# Antibody Fv mutations against a 4-oxalocrotonate tautomerase-like protein

The target was a 4-oxalocrotonate tautomerase-like domain-containing protein from Pseudonocardiaceae.

Target sequence: MPIFEVHVVADRHPPERLDTLLRELSARYAEVLESPVERVRGFVTAHRAEHVSAGGVTGAEAPYATALVLRGRPAEQRHRLIAAFTDVLVDVLGAARGSVRVRIEQVDPDDWGIAGVPAAAARAAEIAARAGGQP

Starting Fv, numbered sequentially along each chain: VH: EVKLVESGGGLVKPGGSLKLSCAASGFSFYNYYMSWVRQSPEKRLEWVAEVNPKGNKKYYPDTVTGRFTISRDNAKNILYLEMSSLRSEDTAMYYCTRTRYSLLKKRFLAYWGQGTLVTVSA VL: DILLTQSPASLSASVGETVTITCRASENIKKYLAWYQQKQGKSPQLLVYNANILKEGVPSRFSGSGSDTQFSLKINTLQPEDFGTYYCQHYDSLPLTFGGGTKLEIK

Predicted structure:
């Protein structure tokens, strides 16, 4: 179940821009993972400027995103996701590309619940298909 | 910084052919739909081609269908436009553009190169 | 094909004035409209997308509004660098089409 979070400095962007950010990240997440966009959840956390630092400087806009994927996604796909998220953060927030960080977190399908059922059971065929594409 | 640099324009006779190139940098080229847009001497803008990230789905308006072919080389980060059976009305500045996703997966033309001039004249 | 009709085709204004440019679509395009600025000898540059969202780095004196079939670009307190040609463009469906442009000239 794809979930992402984005950390930004509060009051630097109008609400419509943050809505656009969530929608564009969701679309890219779904496209790269070849997953229905309906499965994607996205969150923005806006931090007070005095609670954010980058390079030892408080209040600098240095967006950070994390994305949870089920273990078994090929490295090429995970790298594409890093690149796509970076581009969207630059495009929408105007962030300097060098300031953006994106982290992919792989989650064991047995530890991911979907409607009360582990993904290992609920998504078994999809997980097997990803693994079957590799020797 | 997104950077798009077109090349390959020039003077060509009616019925001739030309291949344009667009060198892309500053973004993950292989992740984006790319387009070509032309601007006539009368300053009218016309979208003329779009290609998906993989390069296997291509779209054209009726004005150029069958004469223009868009393609891409994702290893080299180059977008191409092959033009054949050129007519005087194809005379224009040709721009390479990178799209961005909008709401509900609609795509708009977010970044533009400087353009390359194609002149079709006897 | 969706036709975009821009009004006016040309406009003369003084620095410091406020101007409004309109774009009418022949079909309902919801909010899938962008505005571009083209300065003399330059390529078009994105100003507004999704009808009312200002691209990062564009001055706040620009604003977009409208939906469905009627759209506007407003420029408050014109600056010398704002003179040029403005285009609307829809992306609701293929083919993508542009308005005919509005040339904004110094009075």

Every structure and binding effect described here was predicted by computation, not measured.

## Trial 1: heavy-chain p.Tyr33Thr

Heavy-chain Tyr33, in CDR-H1, only grazed target Glu31. Its replacement by threonine was predicted to be strongly deleterious and was dropped. The variant could not be placed reliably on the target. So slight a contact did not explain the loss, although the ring may have supported the neighboring binding loops.

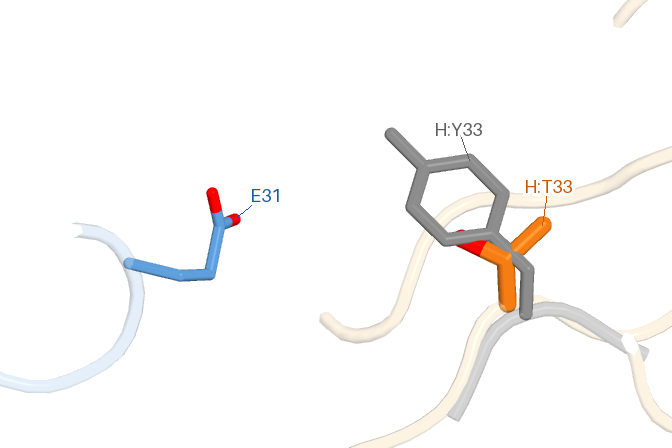
Heavy-chain p.Tyr33Thr is shown with the old side chain in gray, the new one in orange and target Glu31 in blue. Each close-up shows one of several predicted models, with close polar atoms joined by dashes; the text goes by what most predictions agree on, which may be fewer bonds.

## Trial 2: heavy-chain p.Arg107Lys

Heavy-chain Arg107, in CDR-H3, had no lasting contact with the target. The lysine variant came out ahead in the prediction and became the best design so far. Lysine kept the positive charge and made no stable contact either, while heavy-chain Tyr101 lost its packing against target Ala27. The contacts did not explain the gain.

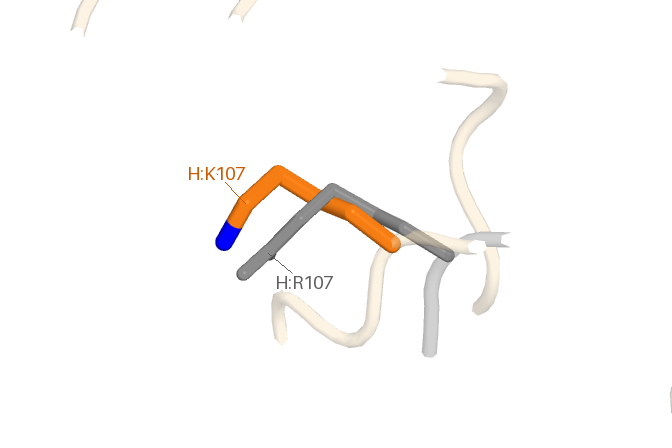
Heavy-chain p.Arg107Lys is shown with no target residue near enough to draw.

## Trial 3: heavy-chain p.Ser102Tyr

Heavy-chain Ser102, in CDR-H3, just brushed target Ala27. With tyrosine there, the Fv was predicted to bind far better, and the mutation was carried forward.

Tyr102 lay against target Arg23 and Glu24, and its ring probably helped by covering the hydrocarbon portions of these helical side chains. The backbone hydrogen bond to target Arg28 passed from heavy-chain Asn31 to Tyr101. Heavy-chain Tyr32 lost its hydrogen bond to target Asp87, and heavy-chain Leu103 left target Arg23.

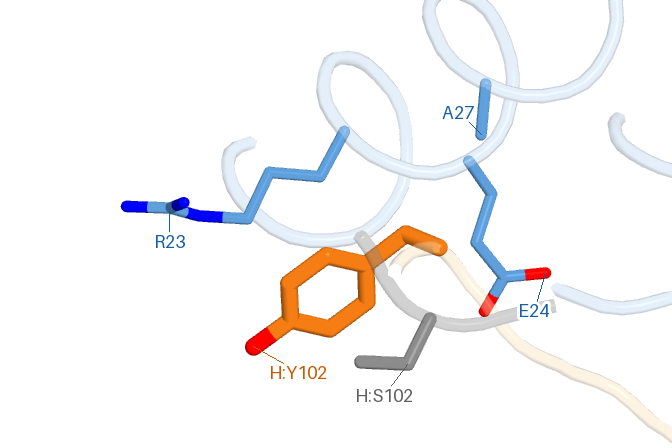
Heavy-chain p.Ser102Tyr is shown with target Arg23, Glu24 and Ala27.

## Trial 4: heavy-chain p.Leu104Glu

Heavy-chain Leu104, in CDR-H3, made marginal contact with target Glu31. Glutamate was predicted to be neutral and was not kept. It brought a negative charge close to that of target Glu31, perhaps tolerated because water screened the repulsion.

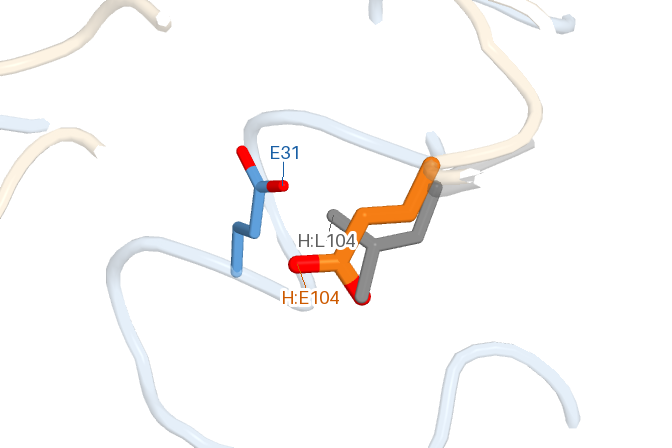
Heavy-chain p.Leu104Glu is shown beside target Glu31.

## Trial 5: heavy-chain p.Tyr102Ala

This mutation removed the CDR-H3 ring that rested on target Arg23 and Glu24. The variant underperformed in silico, so tyrosine stayed. Ala102 scarcely reached target Arg23. Heavy-chain Asn31 and Tyr32 recovered their earlier hydrogen bonds, which apparently could not make up for the lost packing.

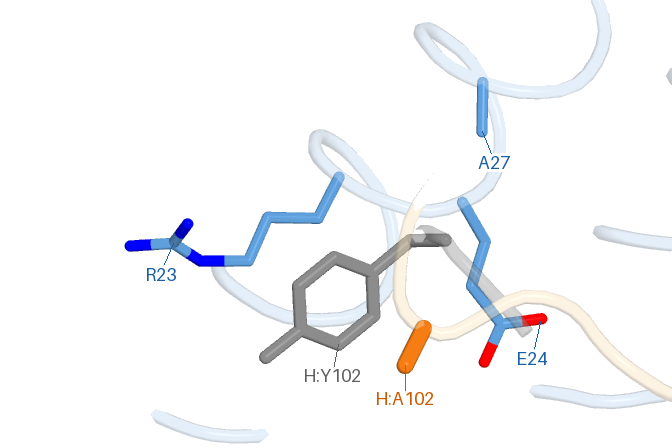
Heavy-chain p.Tyr102Ala is shown with target Arg23, Glu24 and Ala27.

## Trial 6: heavy-chain p.Tyr32Phe + p.Gly55Lys + p.Tyr102Leu + light-chain p.Ile53Thr

Heavy-chain Tyr32, in CDR-H1, lay against target Arg28 and Asp87, and heavy-chain Tyr102 against target Arg23 and Glu24. Heavy-chain Gly55, in CDR-H2, had no stable contact, while light-chain Ile53, in CDR-L2, touched target Glu16. Together the mutations were expected to reduce affinity, and none was retained.

Phe32 kept only target Asp87, Leu102 touched target Thr20, Arg23 and Glu24, Thr53 still met target Glu16, and Lys55 found no partner. Heavy-chain Lys54 gained a salt bridge to target Glu34. Losing the ring at position 102 may have hurt, but no mutation was isolated.

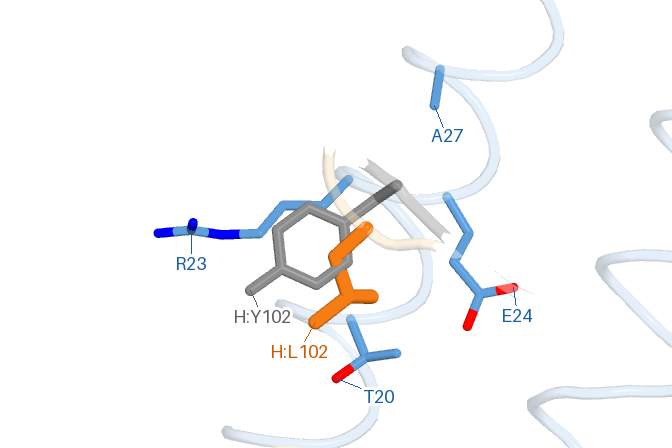
Heavy-chain p.Tyr102Leu is shown with target Thr20, Arg23, Glu24 and Ala27.

## Trial 7: heavy-chain p.Gly26Ala + p.Tyr32His + light-chain p.Tyr49Trp + p.Glu56Thr

In CDR-H1, the backbone of heavy-chain Gly26 hydrogen-bonded to target Arg97, and heavy-chain Tyr32 touched target Arg28 and Asp87. Light-chain framework residue Tyr49 rested on target Thr20. Light-chain Glu56, in CDR-L2, formed a salt bridge with target Arg17 and also touched target Leu93 and Gly94. The combination outperformed the best design so far in silico and replaced it.

Ala26 and Trp49 preserved the old contacts. His32 lost the packing against target Arg28 but added a hydrogen bond to target Asp87. Thr56 traded the salt bridge for hydrogen bonds to target Arg17 and the backbone of target Val92. Compact polar side chains may have fitted these sites better, though the credit belonged to the whole set.

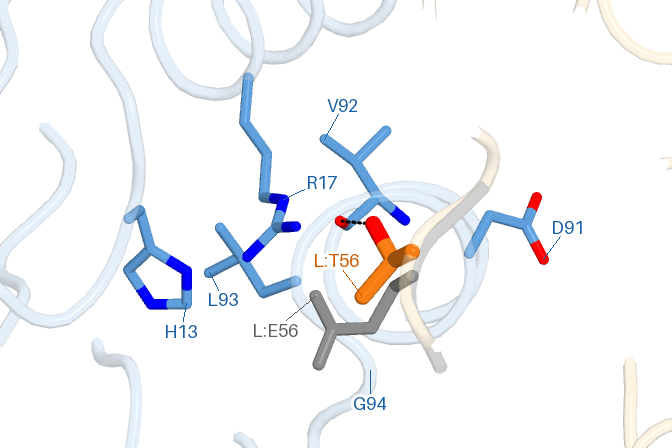
Light-chain p.Glu56Thr is shown with target Arg17, Val92, Leu93 and Gly94.

## Trial 8: heavy-chain p.Tyr102Ala

In the updated design, heavy-chain Tyr102 still covered target Arg23 and Glu24. Alanine was again predicted to be deleterious and was discarded. It made no persistent contact, and heavy-chain Tyr101 lost its backbone hydrogen bond to target Arg28, suggesting that the ring also helped position its neighbor.

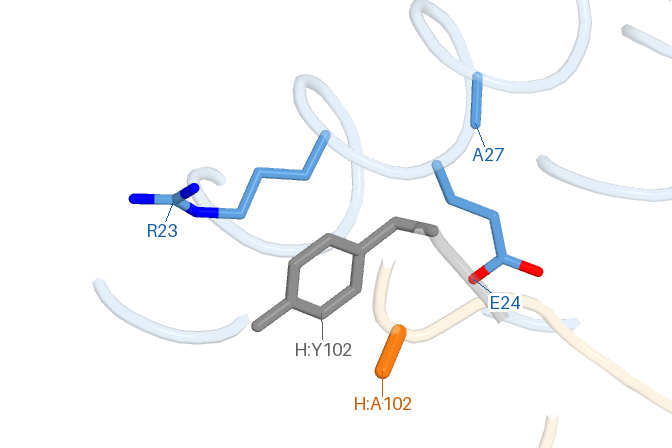
Heavy-chain p.Tyr102Ala is shown near target Arg23, Glu24 and Ala27.

## Trial 9: heavy-chain p.Phe27Asn + p.Ser28Glu + p.Asn31Val + p.Tyr101Arg

In CDR-H1, heavy-chain Phe27 grazed target Asp87 and Arg97. Heavy-chain Ser28 touched target Ala83 and hydrogen-bonded to target Asp87, while heavy-chain Asn31 bonded to the backbone of target Arg80. Heavy-chain Tyr101, in CDR-H3, packed and hydrogen-bonded with target Arg28 and Glu31. The variant came out far behind in the prediction and was dropped.

No reliable binding arrangement emerged. Glu28 may have repelled target Asp87, Arg101 may have repelled target Arg28, and Val31 could offer no side-chain hydrogen bond, but these possibilities were not separated.

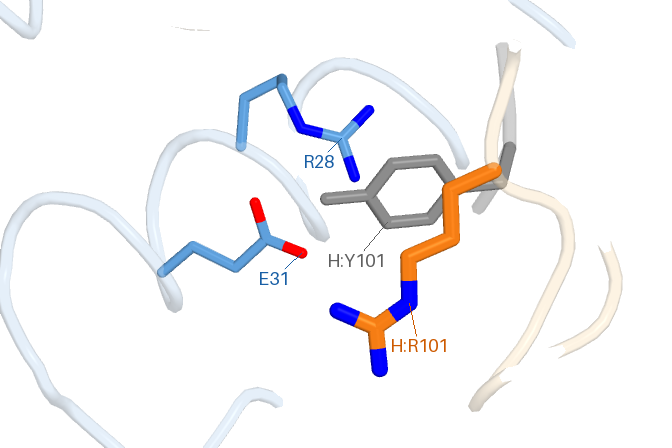
Heavy-chain p.Tyr101Arg is overlaid on the earlier design's pose, with target Arg28 and Glu31.

## Trial 10: heavy-chain p.Tyr102Ser

This reversion removed the heavy-chain ring lying against target Arg23 and Glu24. The Fv was predicted to bind worse, and tyrosine was retained. Ser102 only skimmed target Arg23, while heavy-chain Tyr101 and Leu104 settled against target Ala27. Like alanine, serine seemed too small to cover this patch.

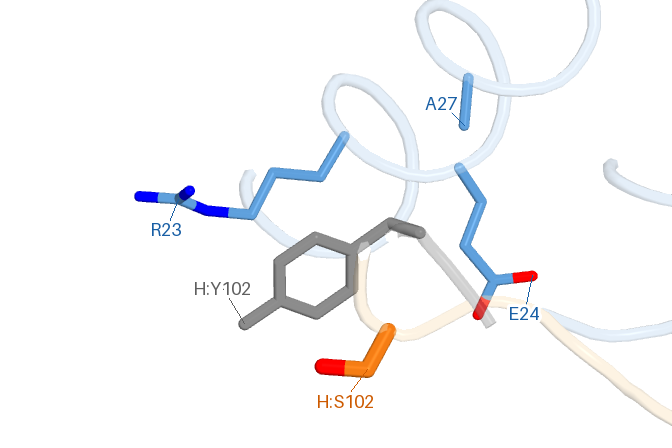
Heavy-chain p.Tyr102Ser is shown with target Arg23, Glu24 and Ala27.

## Trial 11: heavy-chain p.Ser28Thr + p.Tyr30Ile + light-chain p.Trp49Tyr + p.Thr56Glu

Heavy-chain Ser28 engaged target Ala83 and Asp87, and its CDR-H1 neighbor Tyr30 lay against target Arg80. Light-chain Trp49 touched target Thr20, and light-chain Thr56 bonded to target Arg17 and Val92. The set underperformed in silico and was not adopted.

Thr28 hydrogen-bonded through its side chain to target Arg97 instead of Asp87. Both Ile30 and heavy-chain Asn31 lost hold of target Arg80. Tyr49 kept target Thr20, and Glu56 regained its salt bridge but lost target Val92. A looser CDR-H1 or the light-chain reversions could have been responsible.

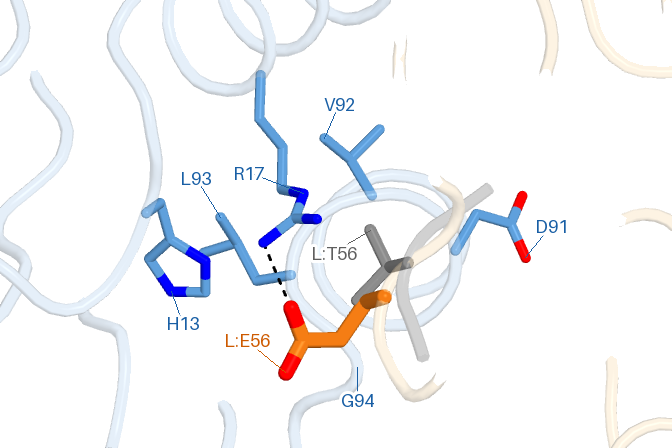
Light-chain p.Thr56Glu is shown with target Arg17, Val92, Leu93 and Gly94.

## Trial 12: heavy-chain p.His32Tyr + p.Tyr102Ala + light-chain p.Trp49Tyr + p.Thr56Glu

Heavy-chain His32 bonded to target Asp87, and heavy-chain Tyr102 covered target Arg23 and Glu24. Light-chain Trp49 met target Thr20, and light-chain Thr56 held target Arg17 and Val92. These mutations were expected to reduce affinity greatly and were rejected.

Tyr32 and Tyr49 maintained their predecessors' contacts, Glu56 formed its salt bridge, and Ala102 had no stable partner. The loss exceeded that of p.Tyr102Ala alone, suggesting that the reversions together carried a cost of their own.

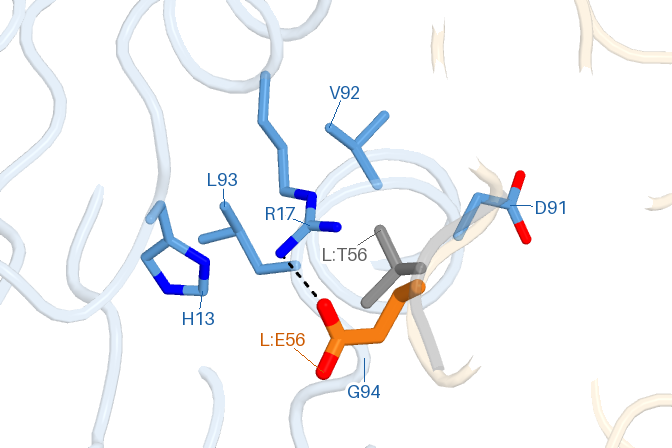
Light-chain p.Thr56Glu is shown near target Arg17, Val92, Leu93 and Gly94.

## Trial 13: heavy-chain p.Asn31Glu

Heavy-chain Asn31, in CDR-H1, hydrogen-bonded to the backbone of target Arg80. Glutamate was predicted to be strongly deleterious, so asparagine stayed.

The new side chain formed salt bridges with target Arg28 and Arg80, but the bond to the target backbone disappeared. Heavy-chain Tyr101 also lost its contacts with target Glu31 and its backbone bond to target Arg28. The charge pairs probably failed to repay this disruption and the cost of stripping water from a carboxylate.

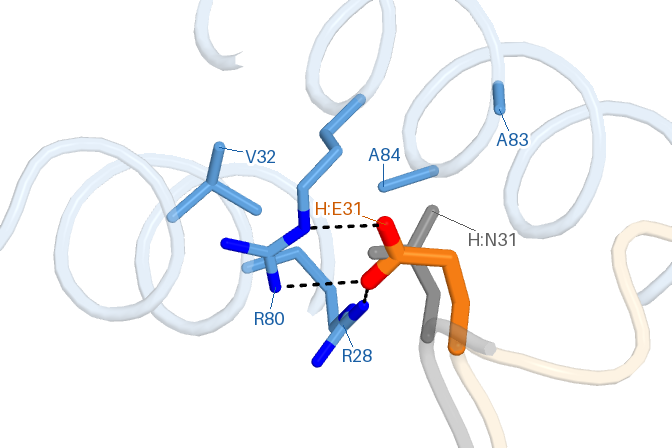
Heavy-chain p.Asn31Glu is shown with target Arg28, Val32, Arg80, Ala83 and Ala84.

## Trial 14: heavy-chain p.Ser28Ala + p.Arg98Asn + p.Tyr102Trp + p.Tyr111Leu

Heavy-chain Ser28 bonded to target Asp87, and heavy-chain Tyr102 rested on target Arg23 and Glu24. In CDR-H3, heavy-chain Arg98 and Tyr111 held target Asp91 by a salt bridge and a hydrogen bond, respectively. The variant was predicted to bind far worse and was discarded.

Its position on the target was uncertain. Removing polar partners of both target aspartates was a plausible cause, and tryptophan at position 102 could not be judged separately.

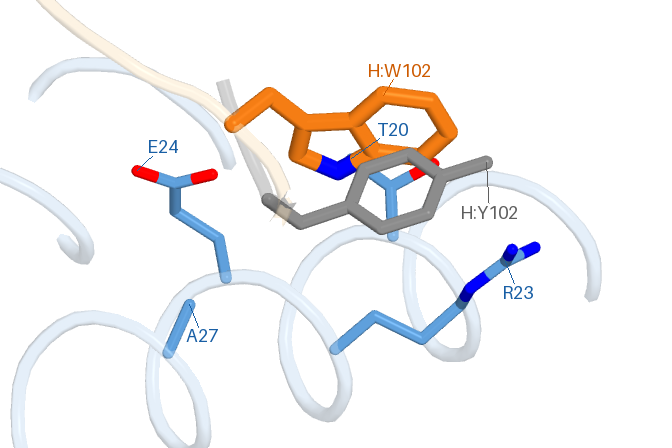
Heavy-chain p.Tyr102Trp is shown with target Thr20, Arg23, Glu24 and Ala27.

## Trial 15: heavy-chain p.His32Arg

Heavy-chain His32 both touched and hydrogen-bonded to target Asp87. Arginine came out behind in the prediction and was not kept. It left target Asp87 for a salt bridge with target Asp91 and brought positive charge near target Arg28. The repulsion and lost contact likely outweighed the new pairing.

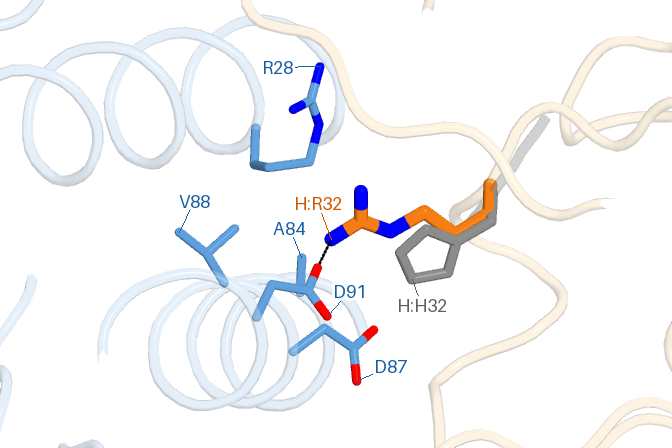
Heavy-chain p.His32Arg is shown with target Arg28, Asp87 and Asp91.

## Trial 16: heavy-chain p.His32Tyr + p.Thr99Gln + light-chain p.Trp49Tyr + p.Thr56Glu

Heavy-chain His32 engaged target Asp87, whereas heavy-chain Thr99, in CDR-H3, had no lasting target contact. Light-chain Trp49 touched target Thr20, and light-chain Thr56 bonded to target Arg17 and Val92. The combination underperformed by a wide margin in silico and was dropped.

The reverted residues behaved much as in trial 12, and Gln99 found no target partner. Heavy-chain Tyr102 exchanged target Glu24 for Thr20, and heavy-chain Tyr101 lost its backbone bond to target Arg28. Glutamine may have shifted CDR-H3, but its effect was not separated from the reversions.

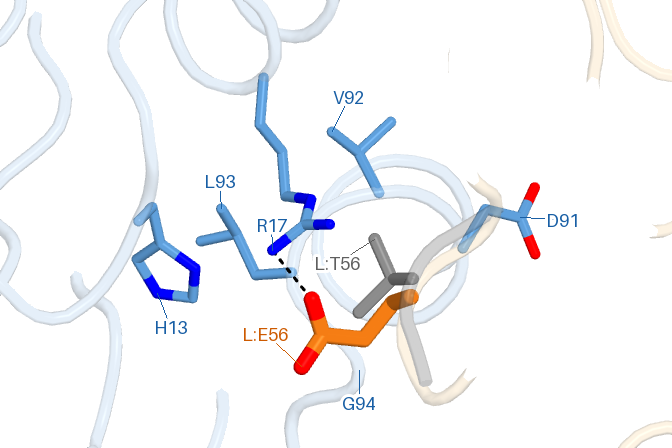
Light-chain p.Thr56Glu is shown beside target Arg17, Val92, Leu93 and Gly94.

## Final design: heavy-chain p.Gly26Ala + p.Tyr32His + p.Ser102Tyr + p.Arg107Lys + light-chain p.Tyr49Trp + p.Glu56Thr

The overall best design came from trial 7. It was predicted to bind far better than the starting Fv, with a confidently modelled interface.

Final sequence: VH: EVKLVESGGGLVKPGGSLKLSCAASAFSFYNHYMSWVRQSPEKRLEWVAEVNPKGNKKYYPDTVTGRFTISRDNAKNILYLEMSSLRSEDTAMYYCTRTRYYLLKKKFLAYWGQGTLVTVSA VL: DILLTQSPASLSASVGETVTITCRASENIKKYLAWYQQKQGKSPQLLVWNANILKTGVPSRFSGSGSDTQFSLKINTLQPEDFGTYYCQHYDSLPLTFGGGTKLEIK

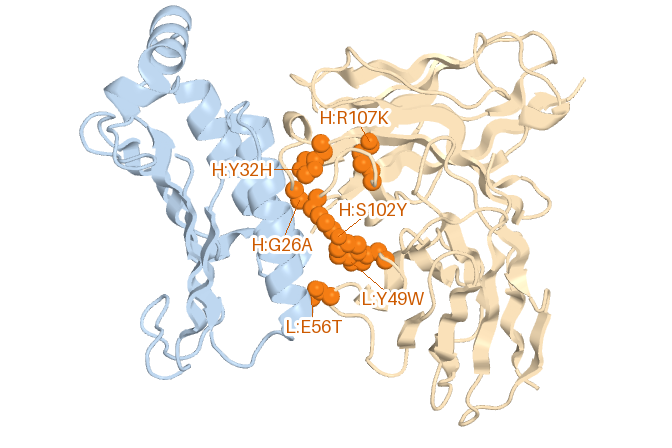
The final complex is shown with the target in pale blue, the binder in pale orange and side chains that differ from the start as orange spheres.

## What the predictions favored

The clearest preference was for tyrosine at heavy-chain position 102, covering target Arg23 and Glu24, where alanine and serine fell short. Beside it, heavy-chain Arg100 paired with target Glu24, and heavy-chain Tyr101 engaged target Arg28 and Glu31.

Along the target helix from Arg80 to Asp91, the predictions favored hydrogen-bond donors: heavy-chain Asn31 for the target Arg80 backbone, heavy-chain Ser28 and His32 for target Asp87, and heavy-chain Arg98 and Tyr111 for target Asp91. The light chain supplied an aromatic residue at 49 against target Thr20 and a small polar one at 56 between target Arg17 and Val92. Of these positions, only heavy-chain 31 and 32 were tested singly.

The predictions argued against glutamate at heavy-chain 31 and arginine at heavy-chain 32, whose new salt bridges came at the expense of existing hydrogen bonds. They also favored keeping heavy-chain Tyr33 over threonine, even though its ring hardly met the target.